Mutating an antibody Fv against the IlvA ACT-like domain

Our target is the ACT-like domain of IlvA, the biosynthetic L-threonine dehydratase of Mycobacterium tuberculosis.

Here is its sequence: HYFLVDFPQEPGALRRFLDDVLGPNDDITLFEYVKRNNRETGEALVGIELGSAADLDGLLARMRATDIHVEALEP

Here is the starting Fv, with its heavy chain (HC) and light chain (LC) each numbered sequentially: VH: QVQLVQSGAEVKKPGASVKVSCKAFGYTFDNDFIHWVRQAPGQGLEWVGWIHFESGVTNYAQKFQGRVTMTRDTSISTAYMELSRLRSDDTAVYYCARLLNPDYYVQIWGQGTMVTVSS VL: DIQMTQSPSSVSASVGDRVTIACRASESVRKYLNWYQQRPGKAPQLLIYAADTLESGVPSRFSGSGSGTDFTLTINSLQPEDFATYYCQQDSLISTTFGGGTKLEIK

Every structure and binding effect we discuss is computed, not measured.

We begin in CDR-H3, where predicted affinity following HC Y105W turns out about unchanged. The tyrosine only grazes target Arg36, and the tryptophan only grazes target Lys35. The pose shifts and hydrogen bonds form elsewhere, but the larger ring finds little to hold.

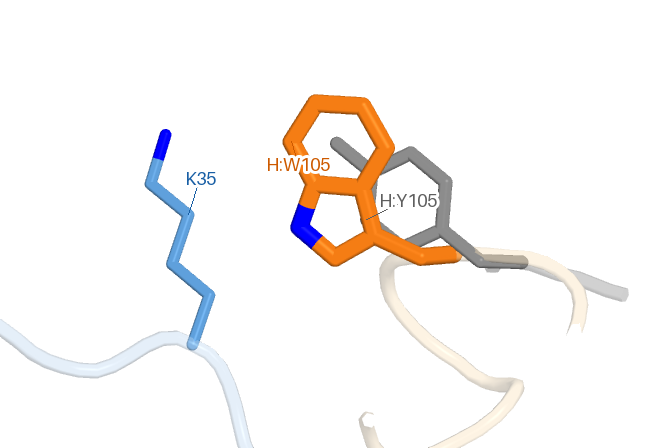
HC Y105W near target Lys35, with the old binder laid onto the new pose, the old side chain gray, the new one orange and the target blue. These views use one predicted model apiece and draw its polar contacts as dashes; the text goes by what most predictions agree on, which may be fewer bonds.

What HC W50F, HC L100D and LC R30L together do to predicted binding is leave it much as is. In a shifted pose, HC Asp100 gains a salt bridge to target Arg36, LC Leu30 gives up one to target Asp6, and HC Phe50 loosens the contact with target Leu4. Gains and losses may cancel.

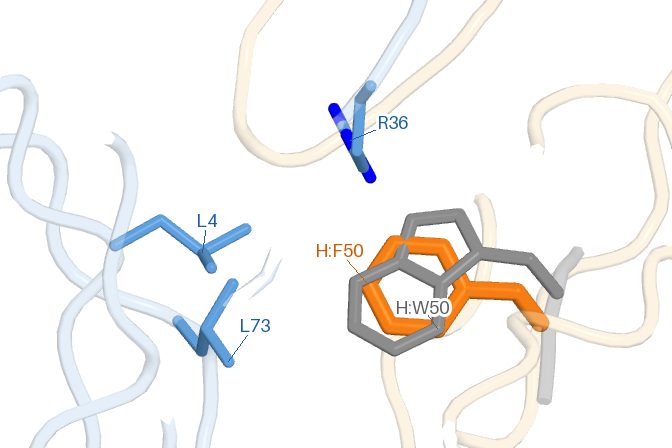
HC W50F with target Leu4, Arg36 and Leu73.

The short version for HC Y104F, in CDR-H3: better predicted binding, and a new incumbent, the design we build on. The tyrosine lies against target Asn37 and hydrogen-bonds to target Asn38, while phenylalanine rests on target Lys35. Losing the hydroxyl may let the loops settle differently, since LC Tyr32 and LC Asp91 now engage target Arg36.

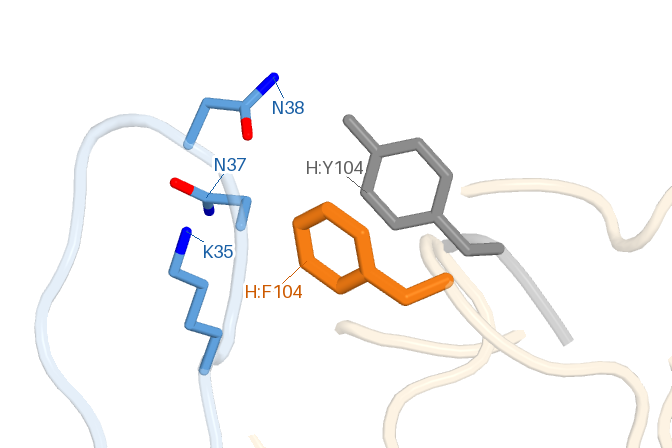
HC Y104F with target Lys35, Asn37 and Asn38, the old binder laid onto the new pose.

Modelled affinity following LC I94Y, in CDR-L3, turns out about the same. Tyrosine sits against target Leu4 and Glu71 just as isoleucine does, so its extra size brings no new partners.

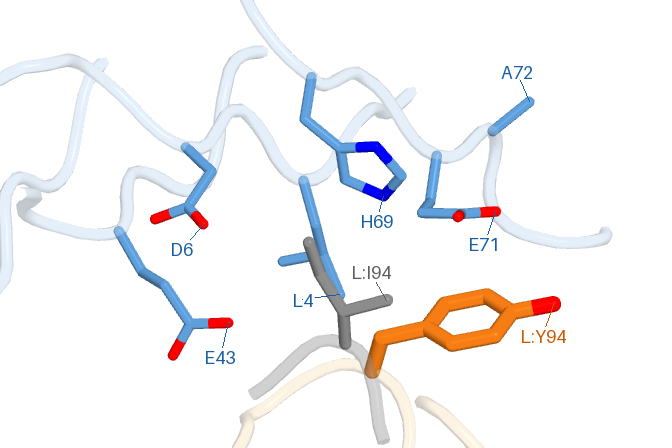
LC I94Y with target Leu4 and Glu71.

What LC Y32E, in CDR-L1, does to computed binding is leave it essentially alone. Glutamate keeps the tyrosine's contact with target Arg36 and forms salt bridges to it and target Arg39. However, LC Asp91 loses its own bridge to that Arg36, so one acid may simply displace another.

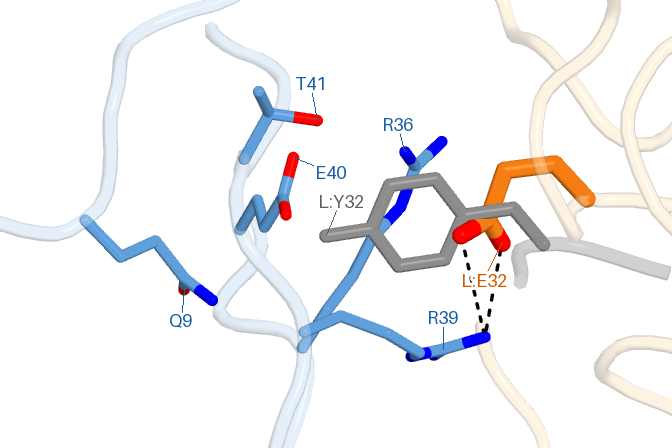
LC Y32E with target Arg36 and Arg39.

The short version for LC I94F: better expected binding, and it joins the incumbent. Phenylalanine keeps isoleucine's contacts with target Leu4 and Glu71 and spreads onto target Val5, Asp6, Glu43 and His69. A flat, nonpolar ring seems to suit these strands. Tyrosine brings no such gain, perhaps because its hydroxyl prevents the same seating.

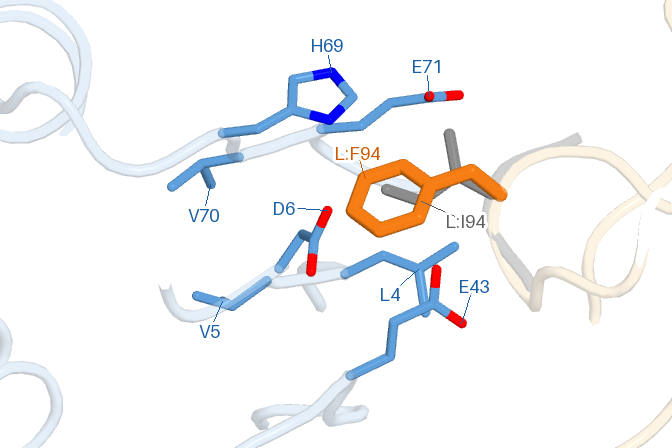
LC I94F with target Leu4, Val5, Asp6, Glu43, His69 and Glu71.

Predicted affinity following HC H52W, in CDR-H2, turns out far lower. Histidine hydrogen-bonds to target Glu32 and leans on target Leu45. With tryptophan the complex cannot be placed reliably, so crowding is a reasonable guess, but we have no contacts to confirm it.

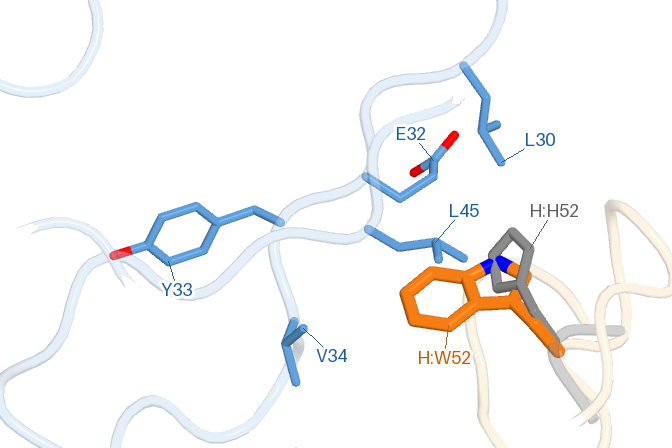
HC H52W with target Glu32 and Leu45.

What LC F94L does to modelled binding is weaken it greatly. Of the ring's partners, leucine keeps only target Leu4, and it meets target Val34 and Arg36 as the pose shifts. In this background, the ring's broad coverage appears to anchor the Fv.

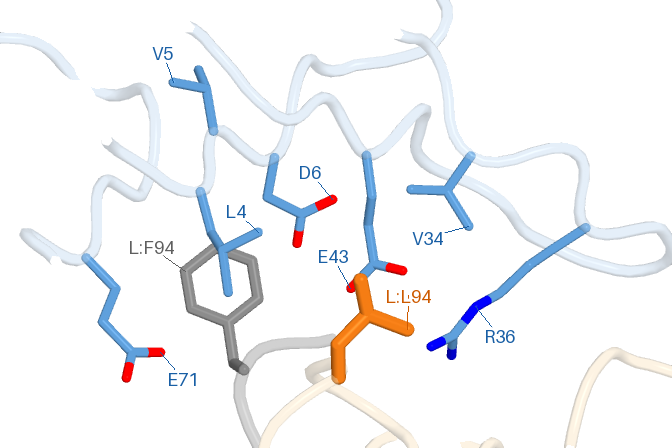
LC F94L with target Leu4, Val34 and Arg36.

The short version for HC F104H: little predicted change. Histidine keeps the contact with target Lys35, drops target Asn37, and hydrogen-bonds to target Lys35 and Asn38. Both rings that rest on the lysine fare alike, so the added bonds may merely replace bonds to water.

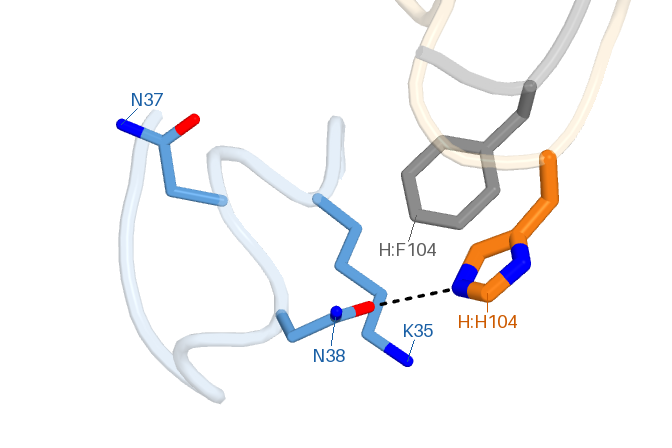
HC F104H with target Lys35, Asn37 and Asn38.

Computed affinity following LC Y32K turns out roughly level. Lysine trades the tyrosine's contact with target Arg36 for salt bridges to target Asp6 and Glu43. Either charge finds partners here, yet neither helps, possibly because stripping water from charges costs what pairing returns.

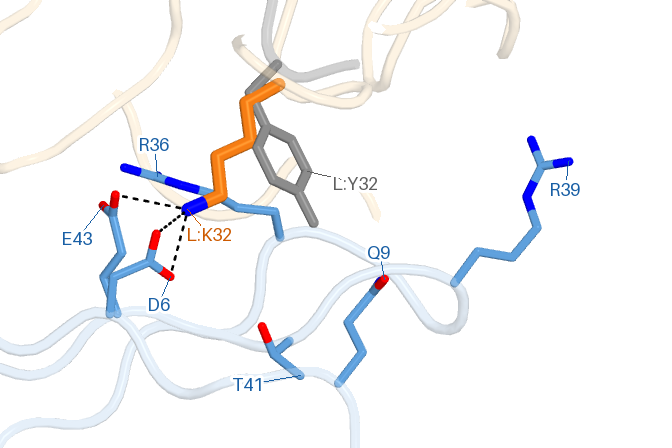
LC Y32K with target Asp6, Arg36 and Glu43.

What LC L93Y, in CDR-L3, does to predicted binding is weaken it sharply. The backbone hydrogen bond to target Glu43 survives, but leucine's hydrophobic contacts with target Leu4 and Val34 vanish and the pose moves. The longer, more polar tyrosine probably fits that patch poorly.

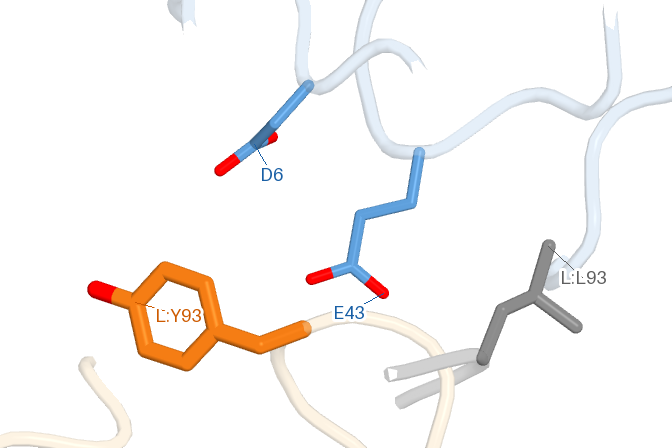
LC L93Y with target Asp6 and Glu43, the old binder laid onto the new pose.

The short version for HC N101E, in CDR-H3: no real change expected. Asparagine hydrogen-bonds to the backbone of target Lys35 and Arg36, whereas glutamate just brushes target Tyr33 and Val34. New packing by HC Leu100 and HC Pro102 may compensate.

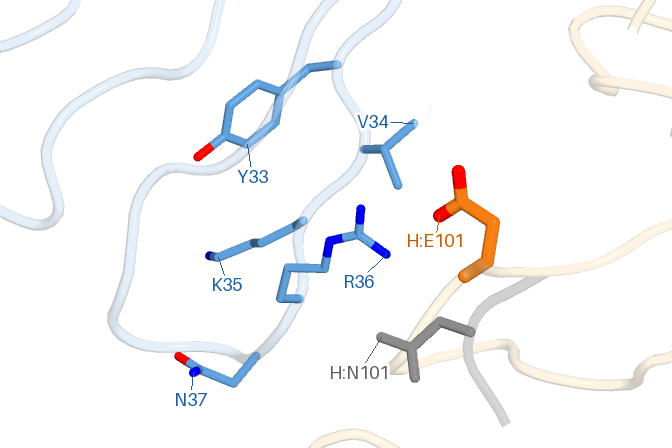
HC N101E with target Tyr33, Val34, Lys35 and Arg36.

Modelled affinity following HC H52N turns out about unchanged. Asparagine stays against target Leu45 but loses histidine's hydrogen bond to target Glu32. Set beside the tryptophan step, this suggests that modest size matters more here than that bond.

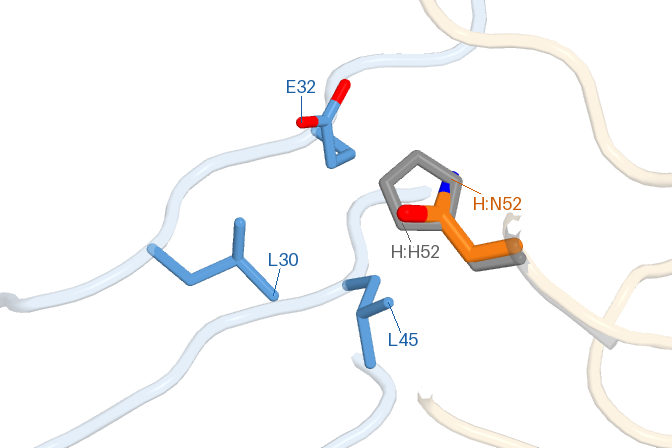
HC H52N with target Leu30, Glu32 and Leu45.

What HC S55I, in CDR-H2, does to computed binding is very little. Serine hardly reaches target Leu30 and Leu45, while isoleucine settles against target Tyr2 and Leu30. That hydrophobic gain may be offset as HC Phe33 and HC His52 lose their packing against target Glu32.

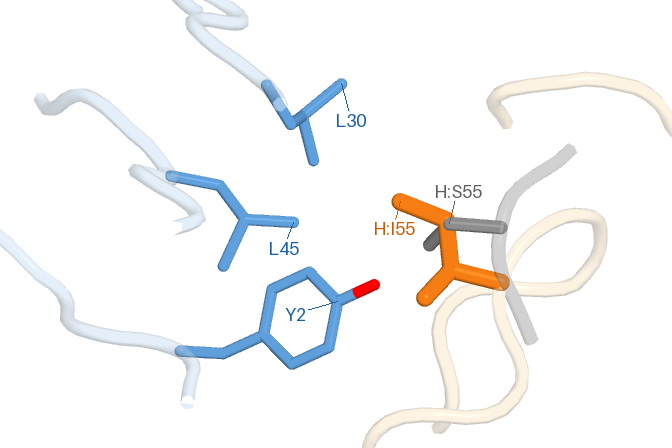
HC S55I with target Tyr2, Leu30 and Leu45.

The short version for HC N59W, also in CDR-H2: worse predicted binding. Tryptophan retains asparagine's contact with target Leu73 and adds target Leu4. That looks attractive, and the contacts do not explain the decline.

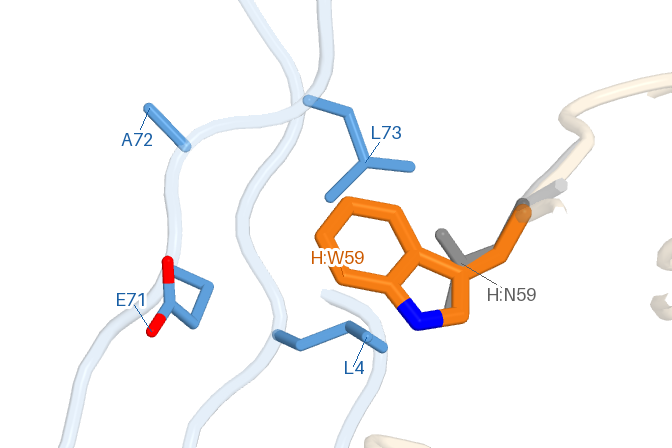
HC N59W with target Leu4 and Leu73.

Expected affinity following LC S92Y, in CDR-L3, turns out lower. Serine's hydrogen bond to target Glu43 gives way to bonds with target Asp6 and His69. Meanwhile HC Trp50 leaves target Leu4 and HC His52 loses its bond to target Glu32, so accommodating the ring may cost the heavy chain some grip.

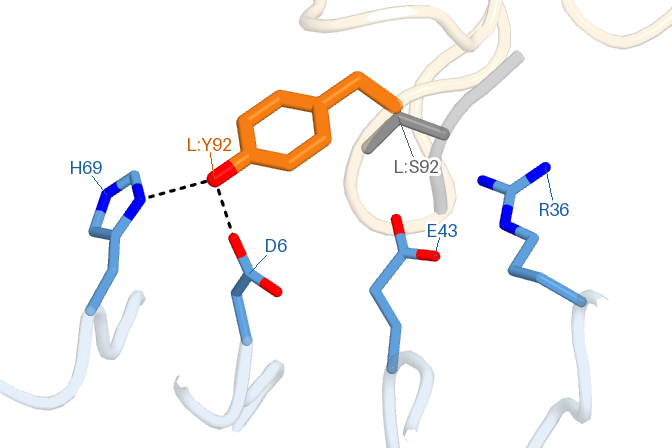
LC S92Y with target Asp6, Glu43 and His69.

What HC F33Y, LC S92Y and LC F94L together do to predicted binding is strengthen it slightly, and all three enter the incumbent. The pose shifts. In CDR-H1, HC Tyr33 keeps target Val34 and Leu45 but releases target Glu32. LC Tyr92 bonds to target Asp6 in place of Glu43, and LC Leu94 exchanges the ring's broad footprint for target Val34.

Notice that each light-chain mutation is unfavorable alone. They may suit each other in the new pose, but HC F33Y is never tested by itself, so we cannot assign the credit.

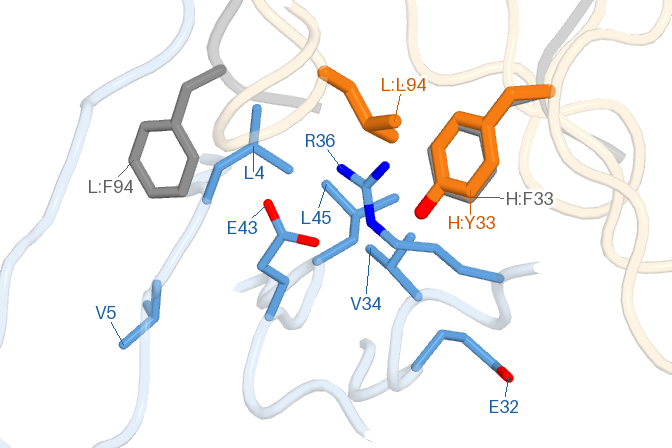
LC F94L and HC F33Y with target Leu4, Glu32, Val34 and Leu45.

The short version for LC D91W, in CDR-L3: far worse modelled binding. Tryptophan keeps the backbone hydrogen bond to target Arg36 but replaces aspartate's salt bridge with packing. Lost charge pairing may contribute, though earlier steps shed that bridge harmlessly. Bulk may matter too, since HC Leu100 and HC Pro102 lose contacts on the same target loop.

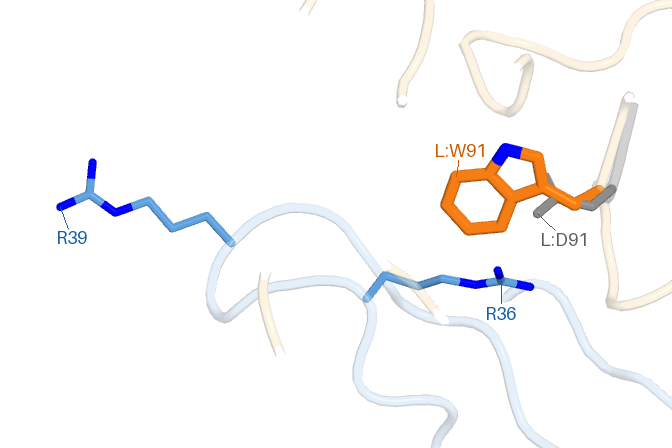
LC D91W with target Arg36 and Arg39.

Predicted affinity following HC S55L, HC V57L and LC Y92N turns out lower. HC Leu55 only skims target Leu30, which serine contacts in the incumbent, and HC Leu57 simply keeps valine's partners, target Tyr2 and Leu45. LC Asn92 loses the tyrosine's hold on target Asp6. That loss is a plausible cause, but this step does not isolate it.

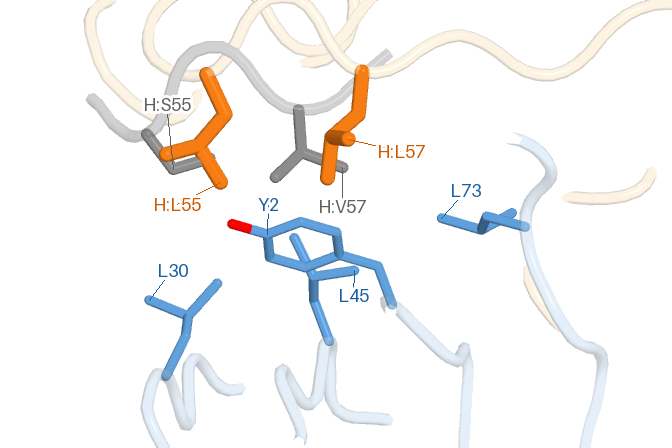
HC V57L and HC S55L with target Tyr2, Leu30 and Leu45.

Our best design therefore carries HC F33Y, HC Y104F, LC S92Y and LC I94L, the last reached by way of phenylalanine. Its predicted binding is far better than the starting Fv's, with moderate confidence in the interface.

Here is its sequence: VH: QVQLVQSGAEVKKPGASVKVSCKAFGYTFDNDYIHWVRQAPGQGLEWVGWIHFESGVTNYAQKFQGRVTMTRDTSISTAYMELSRLRSDDTAVYYCARLLNPDFYVQIWGQGTMVTVSS VL: DIQMTQSPSSVSASVGDRVTIACRASESVRKYLNWYQQRPGKAPQLLIYAADTLESGVPSRFSGSGSGTDFTLTINSLQPEDFATYYCQQDYLLSTTFGGGTKLEIK

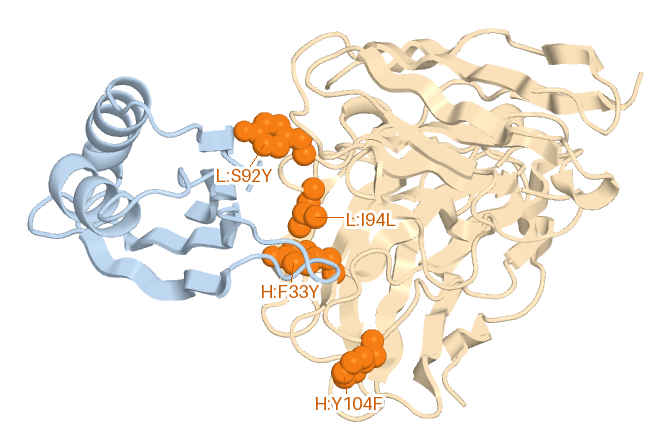
The whole final complex, target pale blue and binder pale orange, with side chains that differ from the start as orange spheres.

So what does this target want? The predictions favor hydrophobic cover for its strands: HC Trp50 and LC Leu93 on target Leu4, HC Tyr33 and LC Leu94 on target Val34, and HC Val57 and a modestly sized residue at HC 52 on target Leu45. At the target's basic loop, they favor LC Asp91 paired with target Arg36, along with phenylalanine or histidine at HC 104, although that residue is not a steady contact in the final pose.

They also favor choosing LC 92 and LC 94 together: serine with phenylalanine, or, alongside HC Tyr33, tyrosine with leucine, where LC Tyr92 bonds to target Asp6. They argue against tryptophan at HC 52, HC 59 or LC 91, and against tyrosine at LC 93. Extra salt bridges from LC 32 bring no predicted gain, so weigh each new contact against what the rest of the interface gives up.